# Substitutions in a minibinder against lipoprotein LpqN

The target is lipoprotein LpqN from Actinomyces.

Target sequence: MTPRPNPDLPQEFAGTAVTVSAPAGWVQVDPASIPGAPGAETAPGGAGYVDLICAEQPEVPRFAENCVITVAELPAGTSAEDWLRDSTTQLMNSIPGFQLIDISEWEPVGPGLLRSGVYIQDTVSVTALQWTWVSETSRRGLTATFSCPTRDCGTAVERFLAMIVTLEEI

Starting minibinder sequence: MSSEEIREKYEDIKRDYEEMKEAGDDDPKRKRGMRHALVLLIYFAFKEGDEELVEKLKELRAEIA

Co-folded model of the target and the binder:
């Protein structure tokens, strides 16, 4: 068997620090165009930023599946373990009504976690899957948050897993 | 995915990479596909609790990088 780029993810999007592959029909969104603050989204552990946002474009009004990738420098003297623990606390505090469902280990490319949970946005239950880890080469905290309507999560989770394995630092 | 299935895919990727090296083929697209497949296999091997296989997969991924 010879691995090939995933044909279900034909597009590649790039921020300043990462690349990720995405399905056809998804688009990259300018983080500076996010309502409320031009590029001011705070990453766990302090000095971070949103590097890349991409999302589907539904033909009818509904919650669009999306991926938000943030990059943060670890504060001096902070271990990966402490940074990851602090980032969990920040997730719990950043989304009103967020209900954490699961945390498991995710360590293929550095110490990390996969966190999942749900919250209500307007009248829609949203499921979030968040991969976060500390890069062994750059010592940056990387976080990719994927969101979908909860009713869709059975199929969306497979898509999000397929996407996260393509995420690479530039 | 079972440890046996993961090991079979590991051997396939390893063989393909060794053939690339012998042929002087350094195609970054093929190498990237191999790295992405290995990330997924590492995740499945971790879920199986097969620590030896996790180590082998990580070693191969680092070699291809």
């Amino acid at each position: 068997m010879t691995p090939r780029p995933n044909p279900d993810l034909p597009q590649e999007f790039a921020g300043t620090a990462v690349t990720v592959s995405a399905p056809a029909g998804w688009v990259q969104v300018d983080p500076a165009s996010i309502p409320g603050a031009p590029g001011a989204e705070t990453a766990p552990g302090g000095a971070g930023y949103v590097d890349l946002i991409c999302a589907e474009q539904p033909e009818v009004p509904r919650f669009a599946e999306n991926c938000v990738i943030t990059v943060a420098e670890l504060p001096a003297g902070t271990s990966a373990e402490d940074w990851l623990r602090d980032s969990t606390t920040q997730l719990m505090n950043s989304i009103p009504g967020f209900q954490l469902i699961d945390i498991s280990e995710w360590e293929p490319v550095g110490p990390g976690l996969l966190r999942s949970g749900v919250y209500i946005q307007d009248t829609v239950s949203v499921t979030a899957l968040q991969w976060t880890w500390v890069s062994e080469t750059s010592r940056r905290g990387l976080t990719a948050t994927f969101s979908c309507p909860t009713r869709d999560c059975g199929t969306a989770v497979e898509r999000f897993l397929a996407m996260i394995v393509t995420l690479e630092e530039i | 995915m079972s440890s046996e299935e993961i090991r079979e895919k590991y051997e396939d990727i390893k063989r393909d990479y060794e053939e690339m090296k012998e042929a002087g083929d350094d195609d970054p697209k093929r190498k990237r596909g191999m790295r992405h497949a290995l990330v997924l296999l590492i995740y499945f091997a971790f879920k199986e609790g097969d620590e030896e296989l996790v180590e082998k997969l990580k070693e191969l991924r680092a070699e291809i990088a």

All structures here are computed, and each effect is a prediction drawn from the modelled interface rather than a measurement.

Step 1. Substituting F to W at position 46, in the binder's second helix, leaves predicted affinity about the same. Both rings rest against target E105, and the larger one finds no new partner. The starting design remains the baseline, the best design so far, on which the next substitution is made.

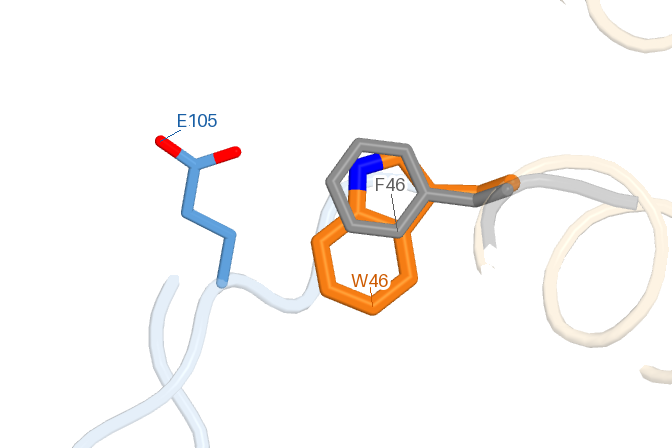
F to W at position 46 beside target E105, with the old side chain gray, the new one orange and target residues blue. In every panel, a dashed line is a polar contact in that particular model; only those that persist from model to model count as bonds in the text.

Step 2. With H to I at position 36, also in the second helix, predicted affinity decreases sharply. Binder H36 lies against target V165, T166 and E168 and hydrogen-bonds to E168. An isoleucine side chain cannot form that bond, which may be why the variant has no reliable placement on the target. H36 stays.

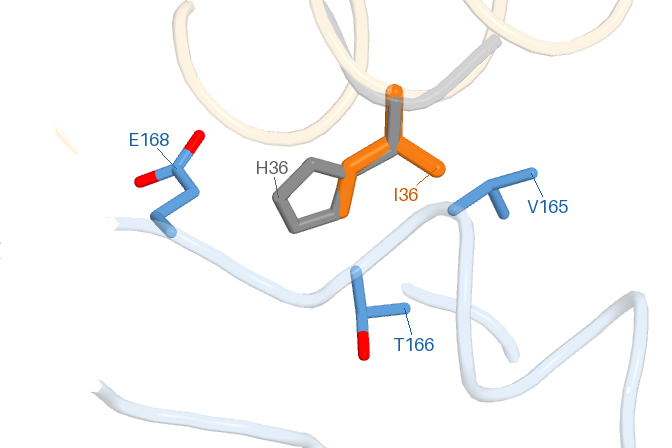
H to I at position 36, overlaid on the baseline pose near target V165, T166 and E168.

Step 3. In the binder's first helix, D to V at position 12 makes little difference to predicted binding. Aspartate only grazes target M1, whereas nonpolar valine settles against it. The closer contact brings no clear gain, and the baseline is unchanged.

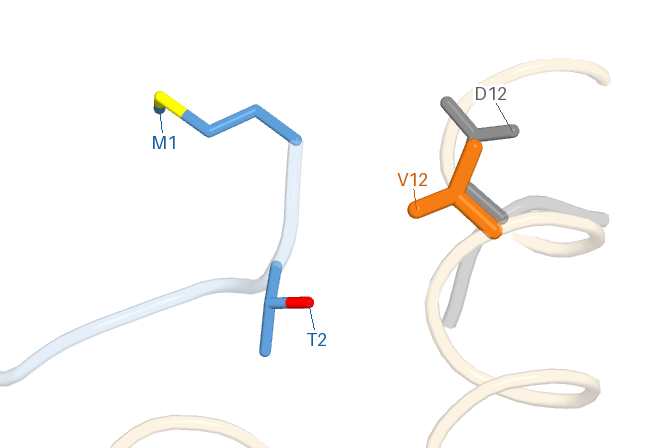
D to V at position 12, with target M1 and T2.

Step 4. Predicted affinity holds steady with D to L at position 12. Leucine, like valine, turns a glancing contact with target M1 into a fuller one, suggesting that covering this terminal methionine is worth little. The binder keeps D12.

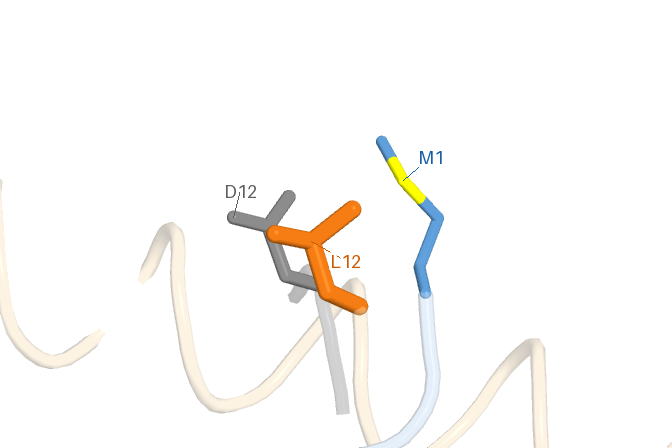
D to L at position 12, next to target M1.

Step 5. Changing R to K at position 61, in the binder's third helix, is predicted to be roughly neutral. Arginine brushes target V109, and lysine brushes both P108 and V109. The charge is preserved and the contacts remain marginal, so there is probably little to gain or lose. The baseline stands.

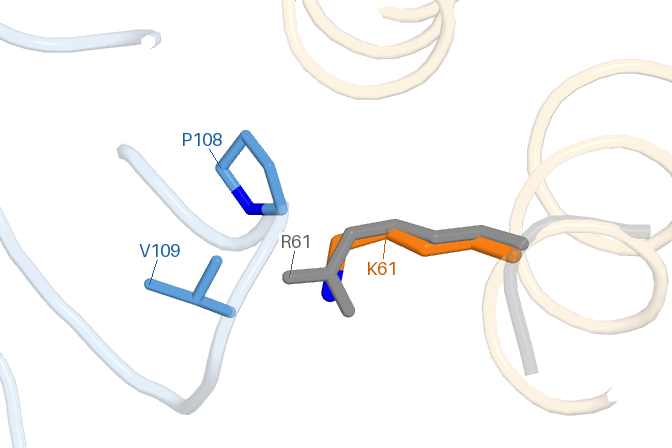
R to K at position 61, near target P108 and V109.

Step 6. In the second helix, G to N at position 33 is predicted to improve binding. Glycine, lacking a side chain, hardly reaches target P3, while asparagine lies along P3, R4 and P5. Broader coverage of this proline-rich loop plausibly explains the gain. Binder N33 enters the baseline.

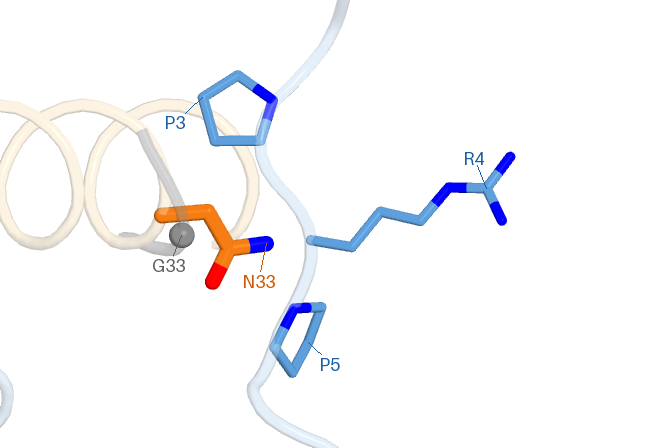
G to N at position 33, alongside target P3, R4 and P5.

Step 7. On this baseline, H to V at position 36 greatly decreases predicted affinity, and no dependable complex emerges. Valine is short and nonpolar, so it probably reproduces neither histidine's fit against target V165 and T166 nor its hydrogen bond to E168. The substitution is dropped.

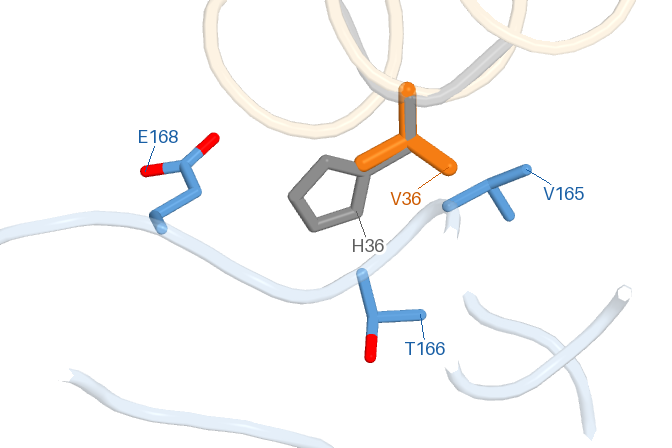
H to V at position 36, overlaid on the baseline pose with target V165, T166 and E168.

Step 8. Substituting K to Y at position 58, in the third helix, is predicted to impair binding severely. Binder K58 forms a salt bridge with target E107 and a hydrogen bond to its backbone. Tyrosine removes the positive charge, a likely reason that the variant's position on the target becomes uncertain. K58 is retained.

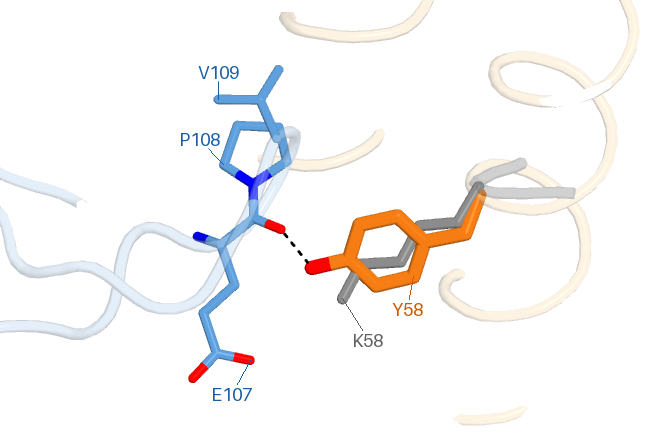
K to Y at position 58, with target E107, P108 and V109.

Step 9. Making M to L at position 34 together with L to F at position 40 causes a large decrease in predicted affinity. In the baseline's second helix, M34 contacts target P3, and L40 nestles against target L161 and V165. The bulkier phenylalanine might crowd that site, but the variant cannot be placed reliably and the two effects cannot be separated. Neither substitution is kept.

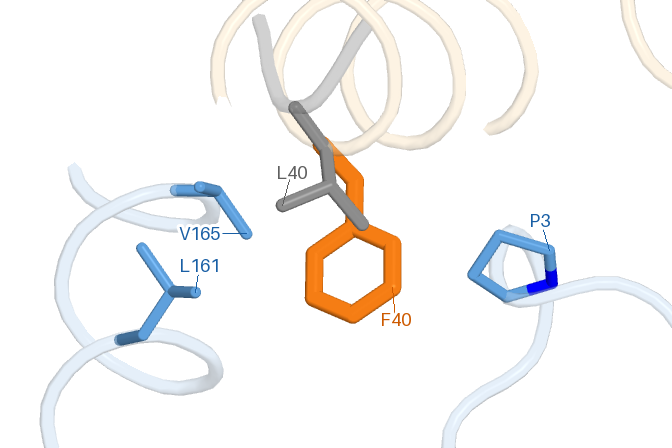
L to F at position 40, with target P3, L161 and V165.

Step 10. The pairing of H to V at position 36 and I to Y at position 42 is predicted to impair binding greatly. Binder I42, in the second helix, rests on target P108, while H36 hydrogen-bonds to target E168. The variant gives no trustworthy contacts to compare. Valine alone was very costly in step 7, so this result says little about the tyrosine. The baseline stays.

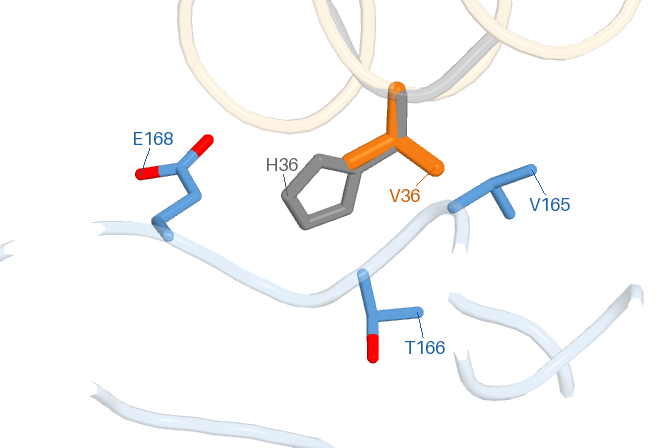
H to V at position 36, with the variant overlaid on the baseline pose beside target V165, T166 and E168.

Step 11. With H to Y at position 36, predicted affinity decreases steeply and the bound arrangement is unresolved. Tyrosine offers a ring and a hydrogen-bonding group, but it is longer than histidine. The site formed by target V165, T166 and E168 seems to require the right geometry as well as polarity. The binder keeps H36.

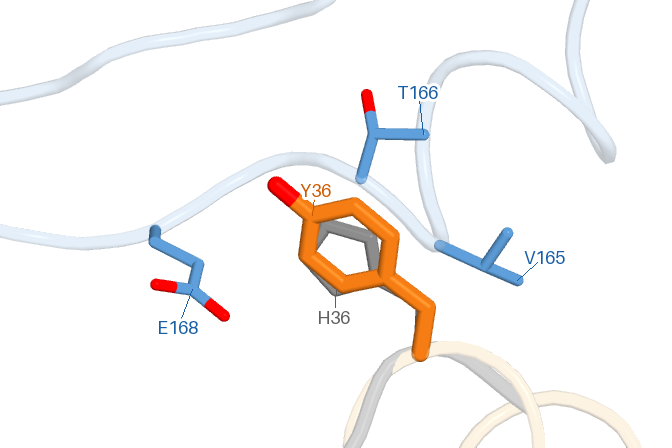
H to Y at position 36, overlaid on the baseline pose near target V165, T166 and E168.

Step 12. In the second helix, R to A at position 32 is predicted to impair binding heavily. Binder R32 leans against target E168, whereas the alanine variant finds no convincing placement. A long, positive side chain probably suits this acidic neighbor. The substitution is set aside.

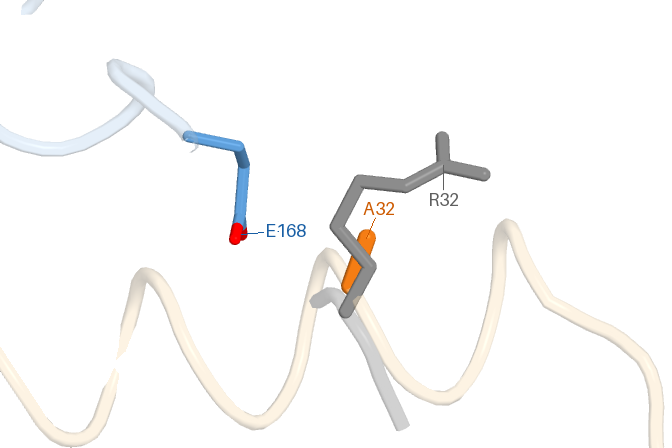
R to A at position 32, beside target E168.

Step 13. Changing K to M at position 58 sharply decreases predicted affinity, leaving the modelled complex uncertain. Methionine has roughly lysine's shape but can form neither its salt bridge nor its backbone hydrogen bond with target E107. Together with step 8, this points to the charged tip as the important feature. Binder K58 stays.

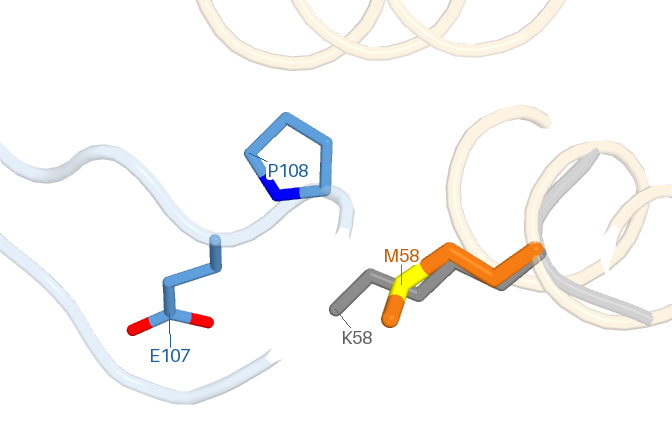
K to M at position 58, overlaid on the baseline pose with target E107 and P108.

Step 14. Substituting H to L at position 36 is predicted to impair binding severely, and yields no reliable bound structure. Leucine is close to histidine in size but cannot hydrogen-bond to target E168. Nonpolar bulk beside target V165 and T166 appears insufficient, and the baseline is unchanged.

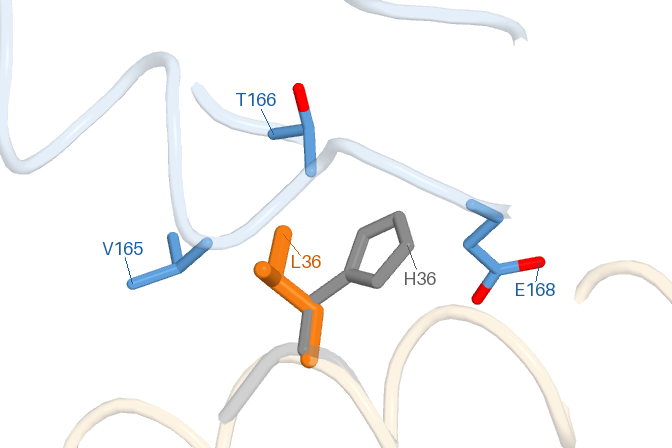
H to L at position 36, overlaid on the baseline pose beside target V165, T166 and E168.

Step 15. With L to V at position 40, predicted affinity decreases greatly. Binder L40 meets the hydrophobic pair L161 and V165 on a target helix. Valine is shorter and less favorable in helices, and either property could matter, though the variant's placement is too uncertain to tell. L40 is retained.

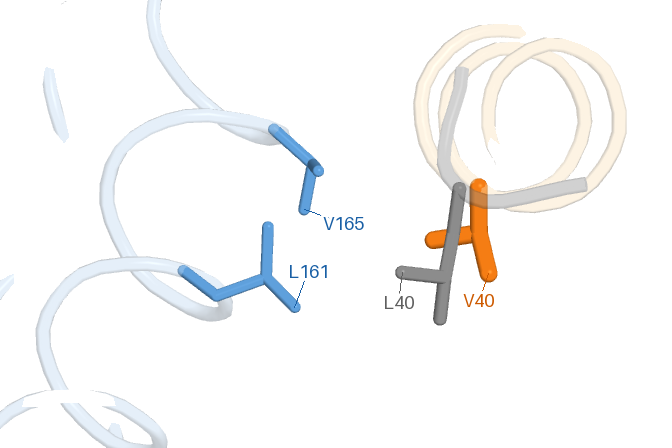
L to V at position 40, with target L161 and V165.

Step 16. Made alone, I to Y at position 42 greatly increases predicted affinity. Isoleucine contacts only target P108, while tyrosine spreads across W106, E107 and P108 and hydrogen-bonds to the E107 backbone. A broad ring with a polar tip appears well matched to this loop. In step 10, the loss of binder H36 evidently masked this benefit. Y42 joins the baseline.

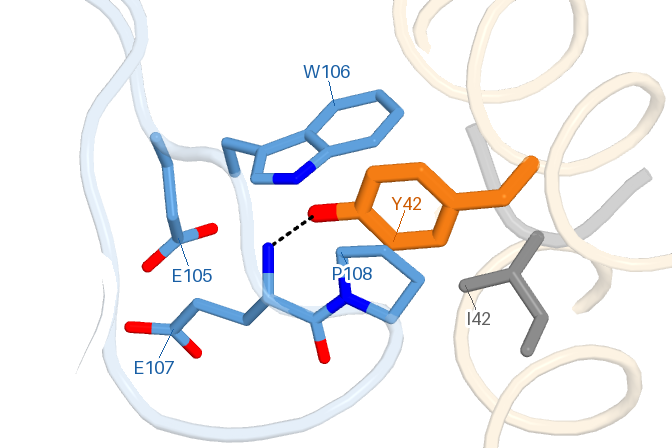
I to Y at position 42, with target E105, W106, E107 and P108.

Step 17. Combining R to K at position 32 with F to Y at position 46 is predicted to improve binding. Binder K32 preserves the salt bridge to target E12 and the contact with E168 that arginine makes in the current baseline. Binder Y46 still rests on target E105, but also reaches S104 and hydrogen-bonds to the E105 backbone. That bond, absent with phenylalanine or tryptophan, may contribute, but neither substitution is tested alone. Both are carried forward.

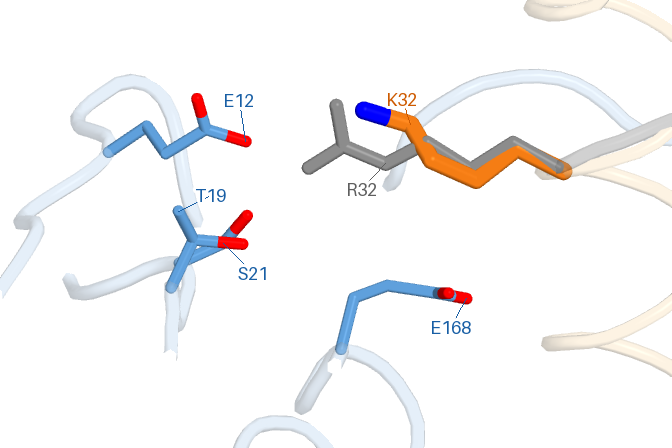
R to K at position 32, with target E12, T19, S21 and E168.

The best design overall carries R to K at position 32, G to N at position 33, I to Y at position 42 and F to Y at position 46. Its predicted affinity is far higher than the starting design's, and its interface is modelled with confidence.

Final sequence: MSSEEIREKYEDIKRDYEEMKEAGDDDPKRKKNMRHALVLLYYFAYKEGDEELVEKLKELRAEIA

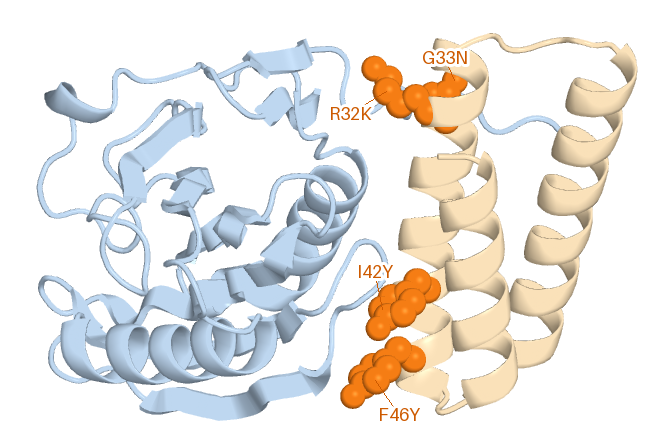
The final complex, with the target pale blue, the binder pale orange and side chains that differ from the start as orange spheres.

Against LpqN, the predictions favor a binder whose second helix carries most of the interface. They favor histidine at position 36, hydrogen-bonded to target E168, and leucine at position 40, against target L161 and V165. Binder V39 and Y43 extend that hydrophobic contact to target W106, although neither is varied here. Long, positive side chains are preferred near the target's glutamates: lysine or arginine at position 32 beside E12 and E168, and lysine at position 58 beside E107.

The predicted gains accompany wider coverage of the target's loops and exposed backbone. Asparagine at position 33 follows target P3 to P5, and tyrosine at position 42 bonds to the backbone of target E107. Tyrosine at position 46, favored in combination with binder K32, does the same at target E105.

The predictions argue against putting aliphatic residues or tyrosine at binder position 36, shortening position 40 to valine, or removing the charge at position 32 or 58. The substitutions tried at the peripheral positions 12 and 61 offer no clear predicted benefit.